Q: What is the target, and where does the binder sit?

A: The target is an mRNA interferase from Paenibacillus chitinolyticus. The binder, a nanobody, is modelled against a site made mostly of strands and loops. Everything said here about binding, structures and outcomes alike, comes from computation rather than measurement.

Q: The target sequence is: MTQKVEVNRGEVWTVRLDGNVGSEQGGIRPCVIISNQKGNKFGTTVIVAAISSQIQKAKLPTHVVLEGGVDGVLLDSVVMLEQVRTVDKSRLINKVAELSSDVMQKVTQAHKISCADMFN

The starting nanobody is: QVQLVESGGGLVQPGGSLRLSCAASGFTFRRYDMNWVRQPPGKGLEWVSGIDPLFGGTTYADSVEGRFTIIRDNDKKMVYLQMTSLKTEDTAVYYCARYGDGDPGSGLDHEGQGTQVTVSS

Predicted structure:
């Protein structure tokens, strides 16, 4: 019996991003749910942004630093809003954390930057 | 220099248990996803399990879920694979592995000799 997964914006899940390609190796990483709650409730897919432990890589306006020791995050890390994906809910494996509303406001702003040109 | 050294393999009967160990050195262990992969006789590598460094999230291949548990110890720079309810299909050389640049993207790197697990009646 397949259990319906309840998923909310701001939750961090372990996500299987890659399908099997010959070797059955998985591309599995933590991602934050950034899709809105109406989409999360009624849809079969969600939008996720990947989280990297390699915090030194960049300081783009589309990056949000997560502080280690806060919200269940063990290490300083980076949410990369230029690396978003739509995934089927069946790819969500385990909920591992939930980010605060303050962090999610920064995530929202970074996502807007990644998707919109600002004129004038 | 990156080193991953596996141990704890052996011969076990179906239904038995083993705990594999992996000692890591030469990189910032606490910042890397750690994984177990295995190579059954005459076959390619297959991914078994992973554990992320950011949230401690664990993942498993469908064939081992419920039977295997991955554990990491950042202080000792160790990864373990606790295997229970072993089946003959679990017979393989087991390797611990990491992604070379720290993020999933290209394949997993393994550098040790691996440890042989043989499940046979």
């Amino acid at each position: 019996m397949t259990q319906k997964v309840e998923v909310n914006r701001g939750e961090v899940w372990t996500v299987r991003l890659d399908g099997n390609v010959g070797s059955e190796q998985g591309g599995i990483r933590p991602c934050v749910i950034i899709s809105n709650q109406k989409g999360n409730k009624f849809g079969t897919t969600v939008i996720v942004a990947a989280i990297s432990s390699q915090i030194q890589k960049a300081k783009l306006p589309t990056h949000v630093v997560l502080e280690g020791g806060v919200d269940g995050v063990l290490l300083d890390s980076v949410v990369m809003l230029e690396q978003v994906r739509t995934v089927d809910k069946s790819r969500l494996i385990n909920k591992v954390a939930e980010l605060s509303s303050d962090v999610m406001q920064k995530v929202t702003q970074a996502h807007k930057i990644s998707c919109a040109d600002m004129f004038n | 220099q990156v080193q991953l050294v596996e141990s704890g393999g052996g011969l076990v009967q179906p239904g038995g248990s083993l705990r594999l160990s992996c000692a890591a050195s030469g990189f910032t262990f606490r910042r890397y996803d750690m994984n177990w992969v295995r190579q059954p006789p005459g076959k390619g590598l297959e991914w078994v399990s992973g554990i992320d460094p950011l949230f401690g999230g664990t993942t498993y291949a469908d064939s081992v879920e419920g039977r295997f548990t991955i554990i990491r110890d950042n202080d000792k720079k160790m990864v373990y694979l606790q295997m229970t309810s072993l089946k003959t299909e679990d017979t393989a050389v087991y390797y611990c592995a990491r992604y070379g640049d720290g993020d999933p993207g290209s394949g997993l790197d393994h550098e040790g000799q691996g440890t042989q697990v043989t499940v046979s009646s």

Numbering runs sequentially along each chain, with no antibody scheme. How do the binder replacements p.Arg31His and p.Gly102Gln fare?

A: This candidate is inferior to the start by the score. Binder Arg31 hydrogen-bonds to the backbone of target Ser53 and Asp76, which a shorter histidine may not reach, while Gly102 only grazes target Ser53 and Gln54. The candidate has no reliable placement, so its new contacts are unknown.

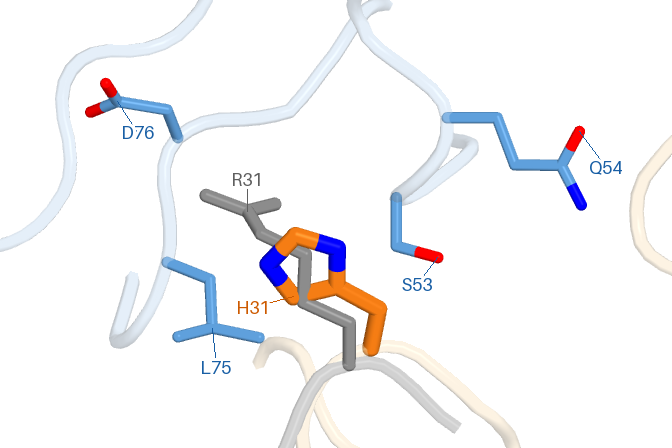
The replacement p.Arg31His near target Ser53 and Asp76, with the old side chain gray, the new one orange and target residues blue. Only one of the repeated predictions is pictured each time, with dashes for its possible hydrogen bonds; the description keeps to bonds found in a majority of the models.

Q: What about p.Gly57Leu with p.Pro104Glu?

A: The pair is computed to be unfavorable, so the start remains the working design. Binder Gly57 brushes target Thr14 and Val96, and Pro104 rests on target Arg29. Glutamate might seem to suit an arginine, but no dependable pose emerges. Lost proline rigidity or added bulk at 57 could be responsible.

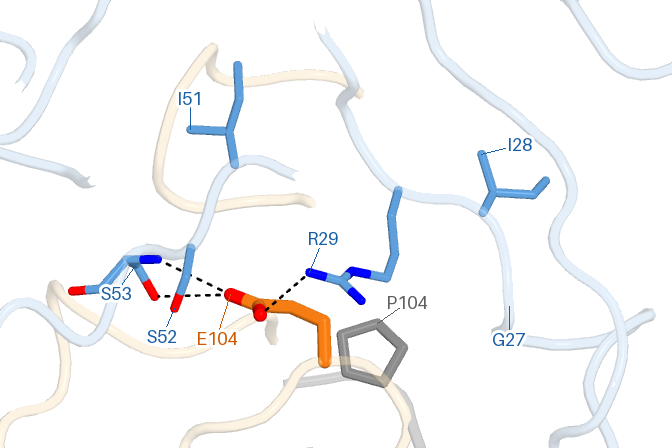
The replacement p.Pro104Glu, with target Ile28, Arg29 and Ser52.

Q: And p.Asp101Gly with p.Pro104Gln?

A: By the score, this is inferior. Binder Asp101 lies at the fringe of target Gln54 and Lys57, and Pro104 meets target Arg29. Adding glycine while removing proline may loosen the binder loop, though the candidate's position is too uncertain to tell.

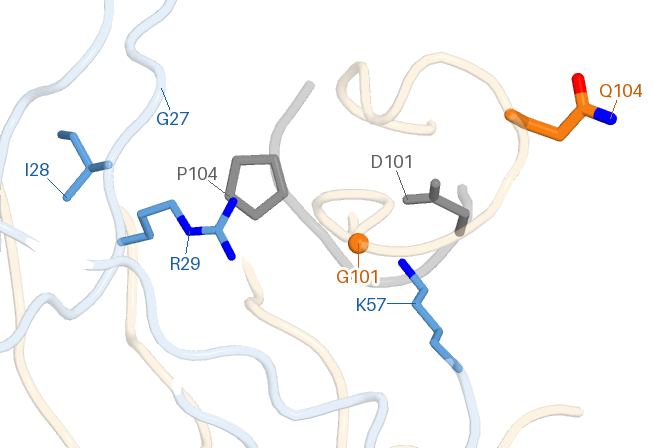
The replacements p.Pro104Gln and p.Asp101Gly, with target Arg29 and Lys57.

Q: What happens with p.Phe55Ser and p.Tyr99Phe?

A: They are computed to be strongly unfavorable. Binder Phe55 sits in a hydrophobic patch that includes target Val12, Pro30, Val73 and Val96, whereas Tyr99 only skims target Gly26 through Ile28. No trustworthy pose results. A small, polar serine probably cannot cover that patch, although the replacements are not separated.

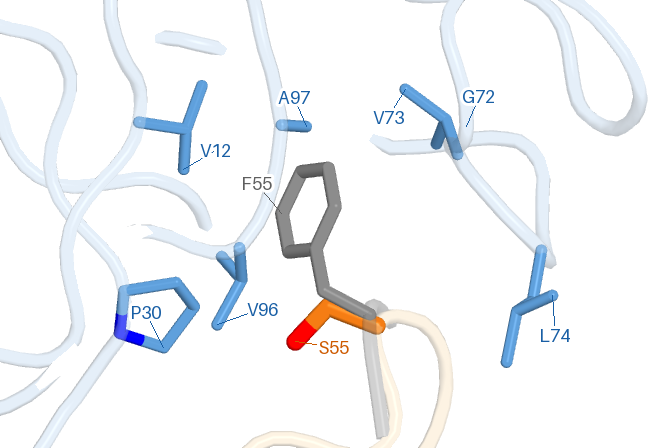
The replacement p.Phe55Ser among target Val12, Pro30, Val73 and Val96.

Q: How does p.Asp52His do alongside p.Pro104Gln?

A: It is inferior by the score. Binder Asp52 and Pro104 lie against target Pro30 and Arg29 respectively, and their successors cannot be placed with confidence. Every candidate lacking Pro104 falls behind, which suggests that the proline helps, but each also carries another change.

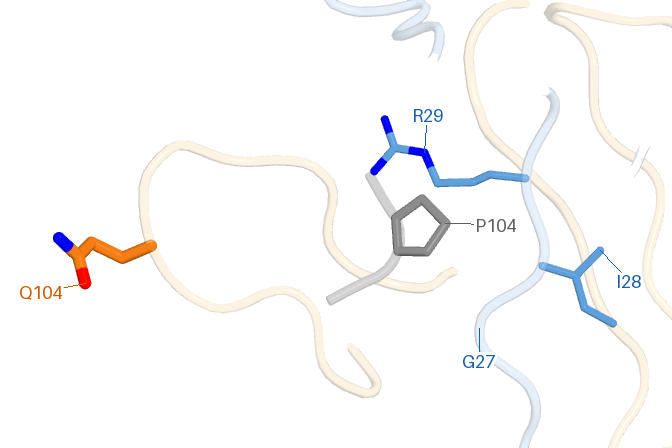
The replacement p.Pro104Gln beside target Gly27, Ile28 and Arg29.

Q: What about p.Asp33Val with p.Asp52Glu?

A: This candidate is superior by the score and becomes the working design. Binder Glu52 keeps the contact with target Pro30 and adds Ile28, plausibly because it is one methylene longer. Val33, like the aspartate before it, hardly meets target Ile28. Elsewhere, binder Trp47 shifts from target Ile28 to Gly26, Leu54 reaches target Pro30, and Thr59 hydrogen-bonds to target Arg16. Neither replacement can be credited alone.

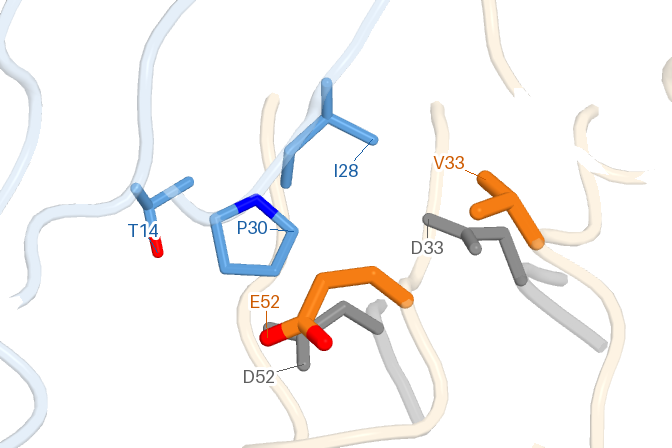
The replacements p.Asp52Glu and p.Asp33Val, with target Thr14, Ile28 and Pro30.

Q: On that background, how do p.Arg31Tyr and p.Glu52Ile fare?

A: They are far inferior by the score. In the working design, Arg31 hydrogen-bonds to target Ser53, Gln54 and Asp76 and leans on Leu75. Tyrosine is unlikely to reproduce that network, and branched isoleucine may fit poorly beside target Ile28 and Pro30. There is no reliable pose to confirm either idea.

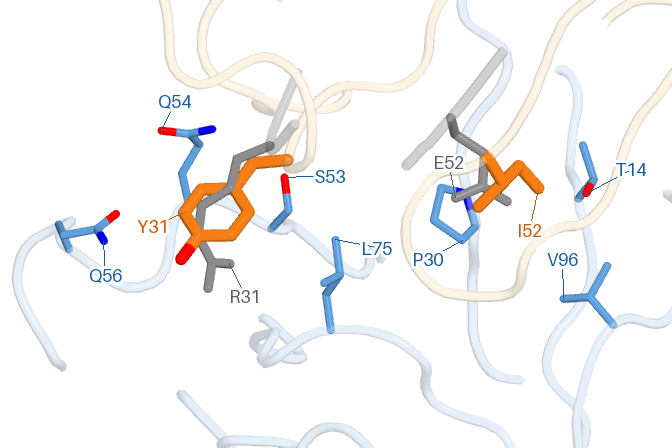
The replacements p.Arg31Tyr and p.Glu52Ile, with target Pro30, Ser53 and Leu75.

Q: And p.Leu54Tyr with p.Asp103Tyr?

A: The combination is computed to be highly unfavorable. Binder Leu54 nestles among target Pro30, Ile51, Ser53, Leu75 and Ser77. Binder Asp103 forms salt bridges with target Arg29 and Lys57 and a hydrogen bond to Ser52. Tyrosines remove that negative charge and may crowd the leucine's niche, though their placement is unresolved.

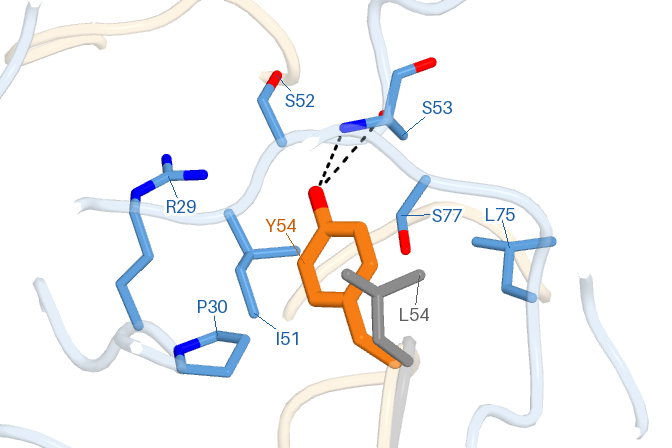
The replacement p.Leu54Tyr among target Ile51, Ser53, Leu75 and Ser77.

Q: What comes of p.Tyr32Asn with p.Gly102Tyr?

A: The result is far inferior by the score. Binder positions 32 and 102 both start out grazing target Gln54. Asn32 makes no lasting contact, while Tyr102 lies against target Arg29, Pro30 and Ser52, its backbone hydrogen-bonding to Arg29. However, binder Asp103 loses its salt bridge to that arginine, and Arg31 its bond to target Gln54. The new contacts may displace more valuable ones.

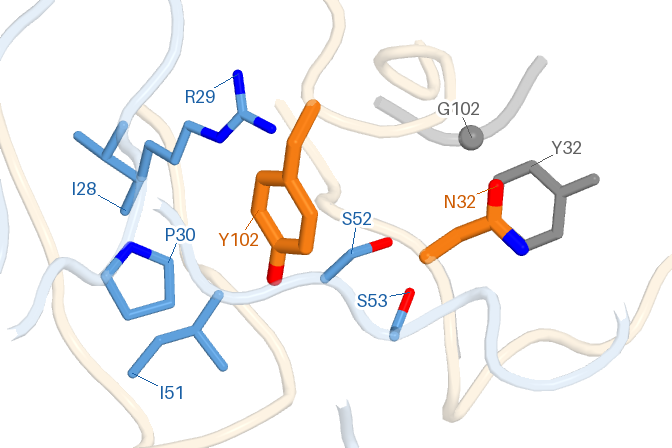
The replacements p.Gly102Tyr and p.Tyr32Asn, with target Arg29, Pro30 and Ser52.

Q: How about p.Glu52Asn and p.Pro53Ala?

A: These are computed to be strongly unfavorable, and the binder has no well-defined pose. A shorter asparagine may miss Glu52's contacts with target Ile28 and Pro30. Binder Pro53 has little contact of its own, but it may shape the loop carrying Leu54 and Phe55.

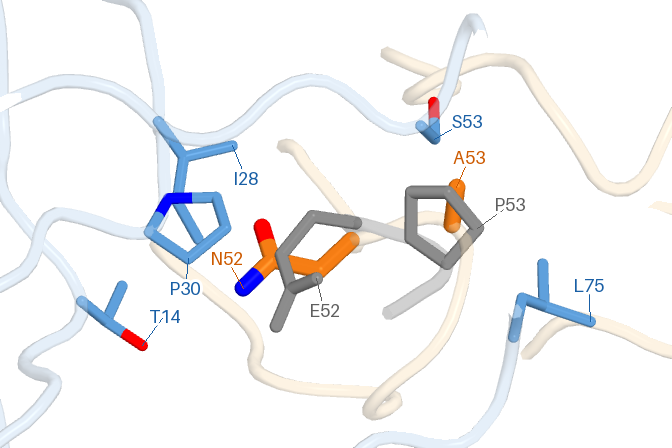
The replacements p.Glu52Asn and p.Pro53Ala, with target Ile28, Pro30 and Leu75.

Q: What do p.Asp101Gln and p.Gly107Gln do?

A: They leave the candidate inferior by the score. The working design's Asp101 forms a salt bridge with target Lys57, which neutral Gln101 merely brushes. Binder position 107 has no stable contact either way, so the lost charge pairing is the likelier cause.

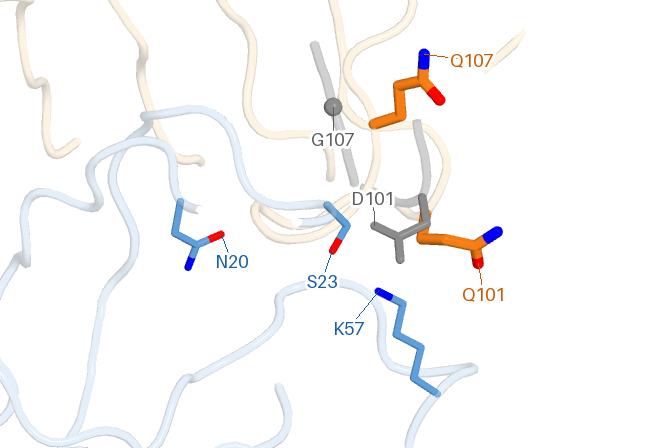
The replacements p.Asp101Gln and p.Gly107Gln, with target Asn20, Ser23 and Lys57.

Q: And p.Tyr32His with p.Phe55Leu?

A: By the score, that is far inferior. Binder His32 skims target Gln54 just as tyrosine does. Leu55 retains target Val12, Pro30 and Val96 and adds Thr14, but gives up Gly72, Val73 and Ala97. Hydrophobicity alone seems insufficient here, and the broad aromatic ring may be needed to span the patch.

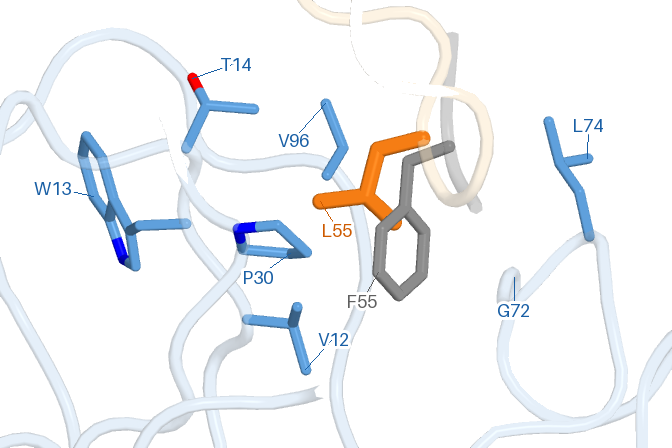
The replacement p.Phe55Leu among target Val12, Thr14, Pro30 and Val96.

Q: What about p.Thr59Val with p.Gly105Asp?

A: The pair is computed to be favorable, and both enter the working design. Binder Val59 trades threonine's hydrogen bond to target Arg16 for packing against it, while staying on target Ile28. Asp105 forms a salt bridge with target Arg29, where glycine has no steady contact. Binder Asp62 also pairs with target Arg16, and Trp47 gains target Gln25 and Gly27, though Leu54 leaves target Pro30. Better charge pairing may explain the gain.

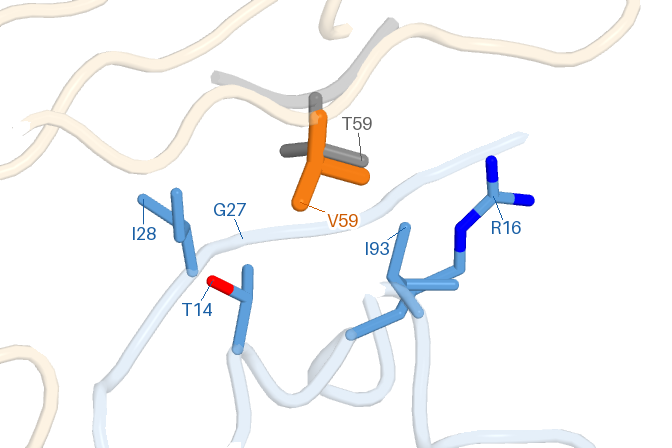
The replacement p.Thr59Val near target Thr14, Arg16 and Ile28.

Q: How do p.Val33Asp and p.Pro53Lys fare?

A: They are far inferior by the score. Binder Asp33 loses valine's faint contact with target Ile28. Lys53 settles against target Leu75, which proline only grazes, but binder Arg31 loses its hydrogen bonds to target Ser53 and Gln54. Removing the proline may shift the neighboring loops at that network's expense.

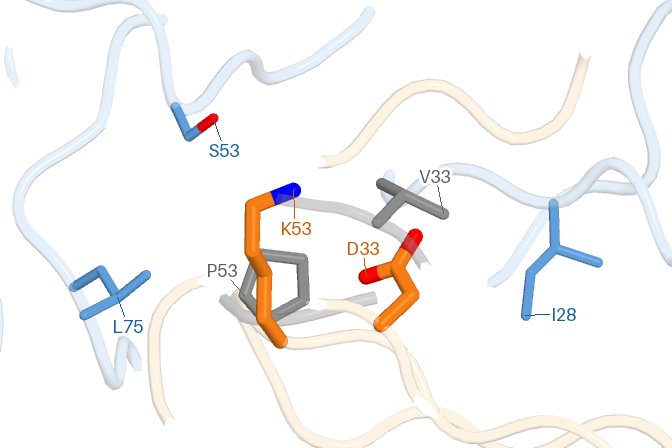
The replacements p.Pro53Lys and p.Val33Asp, with target Ile28, Ser53 and Leu75.

Q: What happens with p.Gly56Leu and p.Gly100Leu?

A: Superior by the score, this candidate becomes the working design. Binder Leu56 makes hydrophobic contact with target Leu74, which glycine scarcely reaches, while position 100 has no steady contact before or after. Binder Tyr99 gains a hydrogen bond to the backbone of target Gly26. In exchange, Asp105 loses its salt bridge, Trp47 leaves target Gln25, and Phe55 leaves target Ile51. Leu56 is the more obvious contributor, but its effect is not isolated.

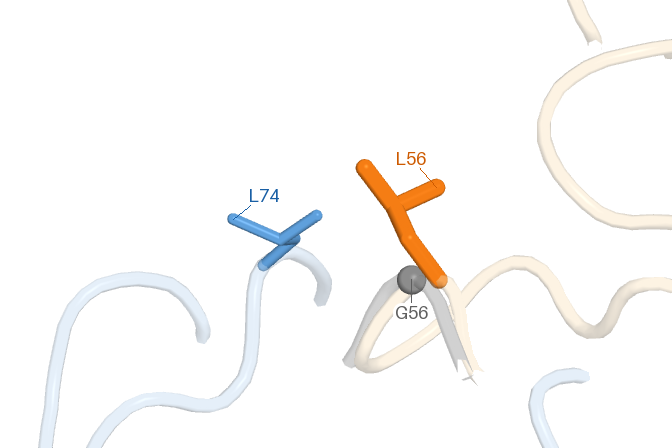
The replacement p.Gly56Leu beside target Leu74.

Q: And p.Phe55Arg with p.Gly102Glu?

A: That is computed to be highly unfavorable, with no credible placement. Arginine would bring a charge into the nonpolar patch around target Val12, Pro30 and Val96. Glutamate would add bulk and charge where binder Gly102 only brushes target Gln54. Either could hurt.

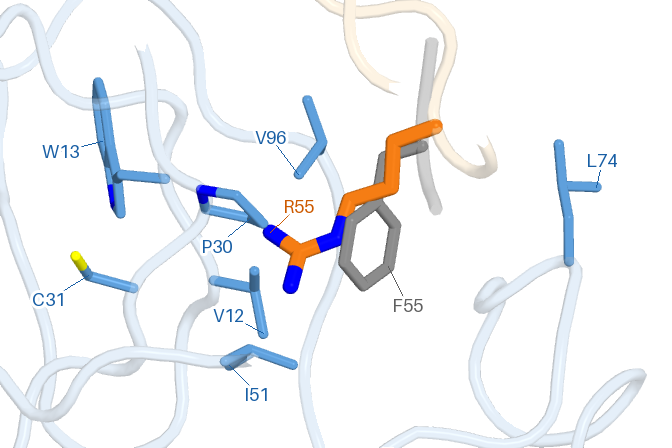
The replacement p.Phe55Arg among target Val12, Pro30 and Val96.

Q: What about p.Glu52Leu with p.Leu54Asp?

A: The candidate is far inferior by the score. Aspartate would put a charge where binder Leu54 meets target Ile51, Val73 and Leu75, probably a costly place to shed water. Leucine may not copy Glu52's fit on target Ile28 and Pro30. The pose is too uncertain to show new contacts.

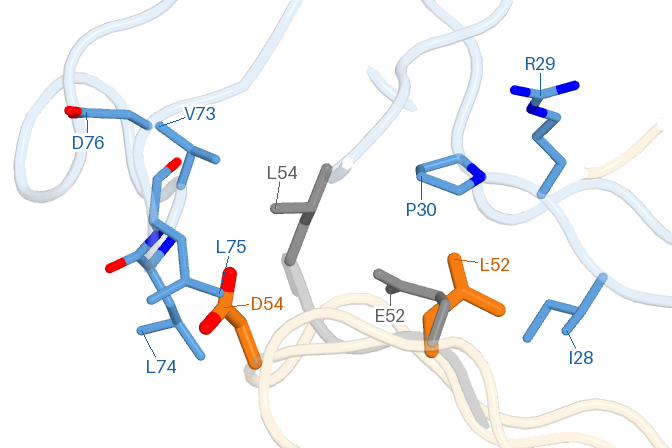
The replacements p.Leu54Asp and p.Glu52Leu, with target Ile28, Pro30, Val73 and Leu75.

Q: Which design is best overall?

A: The one carrying p.Asp33Val, p.Asp52Glu, p.Gly56Leu, p.Thr59Val, p.Gly100Leu and p.Gly105Asp. It is far superior to the start by the score, and its interface is predicted with confidence.

Its sequence is: QVQLVESGGGLVQPGGSLRLSCAASGFTFRRYVMNWVRQPPGKGLEWVSGIEPLFLGTVYADSVEGRFTIIRDNDKKMVYLQMTSLKTEDTAVYYCARYLDGDPDSGLDHEGQGTQVTVSS

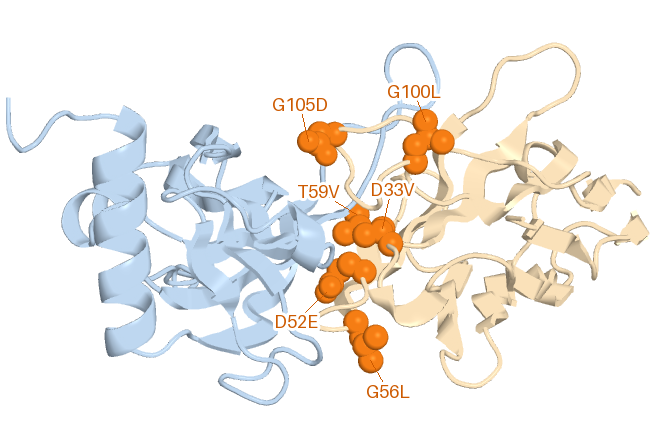
The whole complex, with the target pale blue, the binder pale orange and side chains that differ from the start as orange spheres.

Q: So what does this target want from a binder?

A: The predictions favor a hydrophobic center on the binder: aromatic Phe55 across target Val12, Pro30, Val73 and Val96, Leu54 against target Ile51 and Leu75 with a backbone hydrogen bond to Leu74, and Leu56 on that same Leu74. Nearby, they favor Glu52 on target Ile28 and Pro30, and Val59 on target Arg16 and Ile28.

Around this center, they favor binder Arg31 bonding to the target backbone, and acidic side chains facing basic ones: Asp62 with target Arg16, Asp101 with target Lys57, and Asp103 with target Arg29 and Lys57.

They disfavor smaller or charged residues at binder position 55, tyrosine or aspartate at 54, larger residues in place of Gly102, and the loss of Arg31, Pro53, Asp101, Asp103 or Pro104. Because the replacements come in pairs, each single-position preference remains an inference.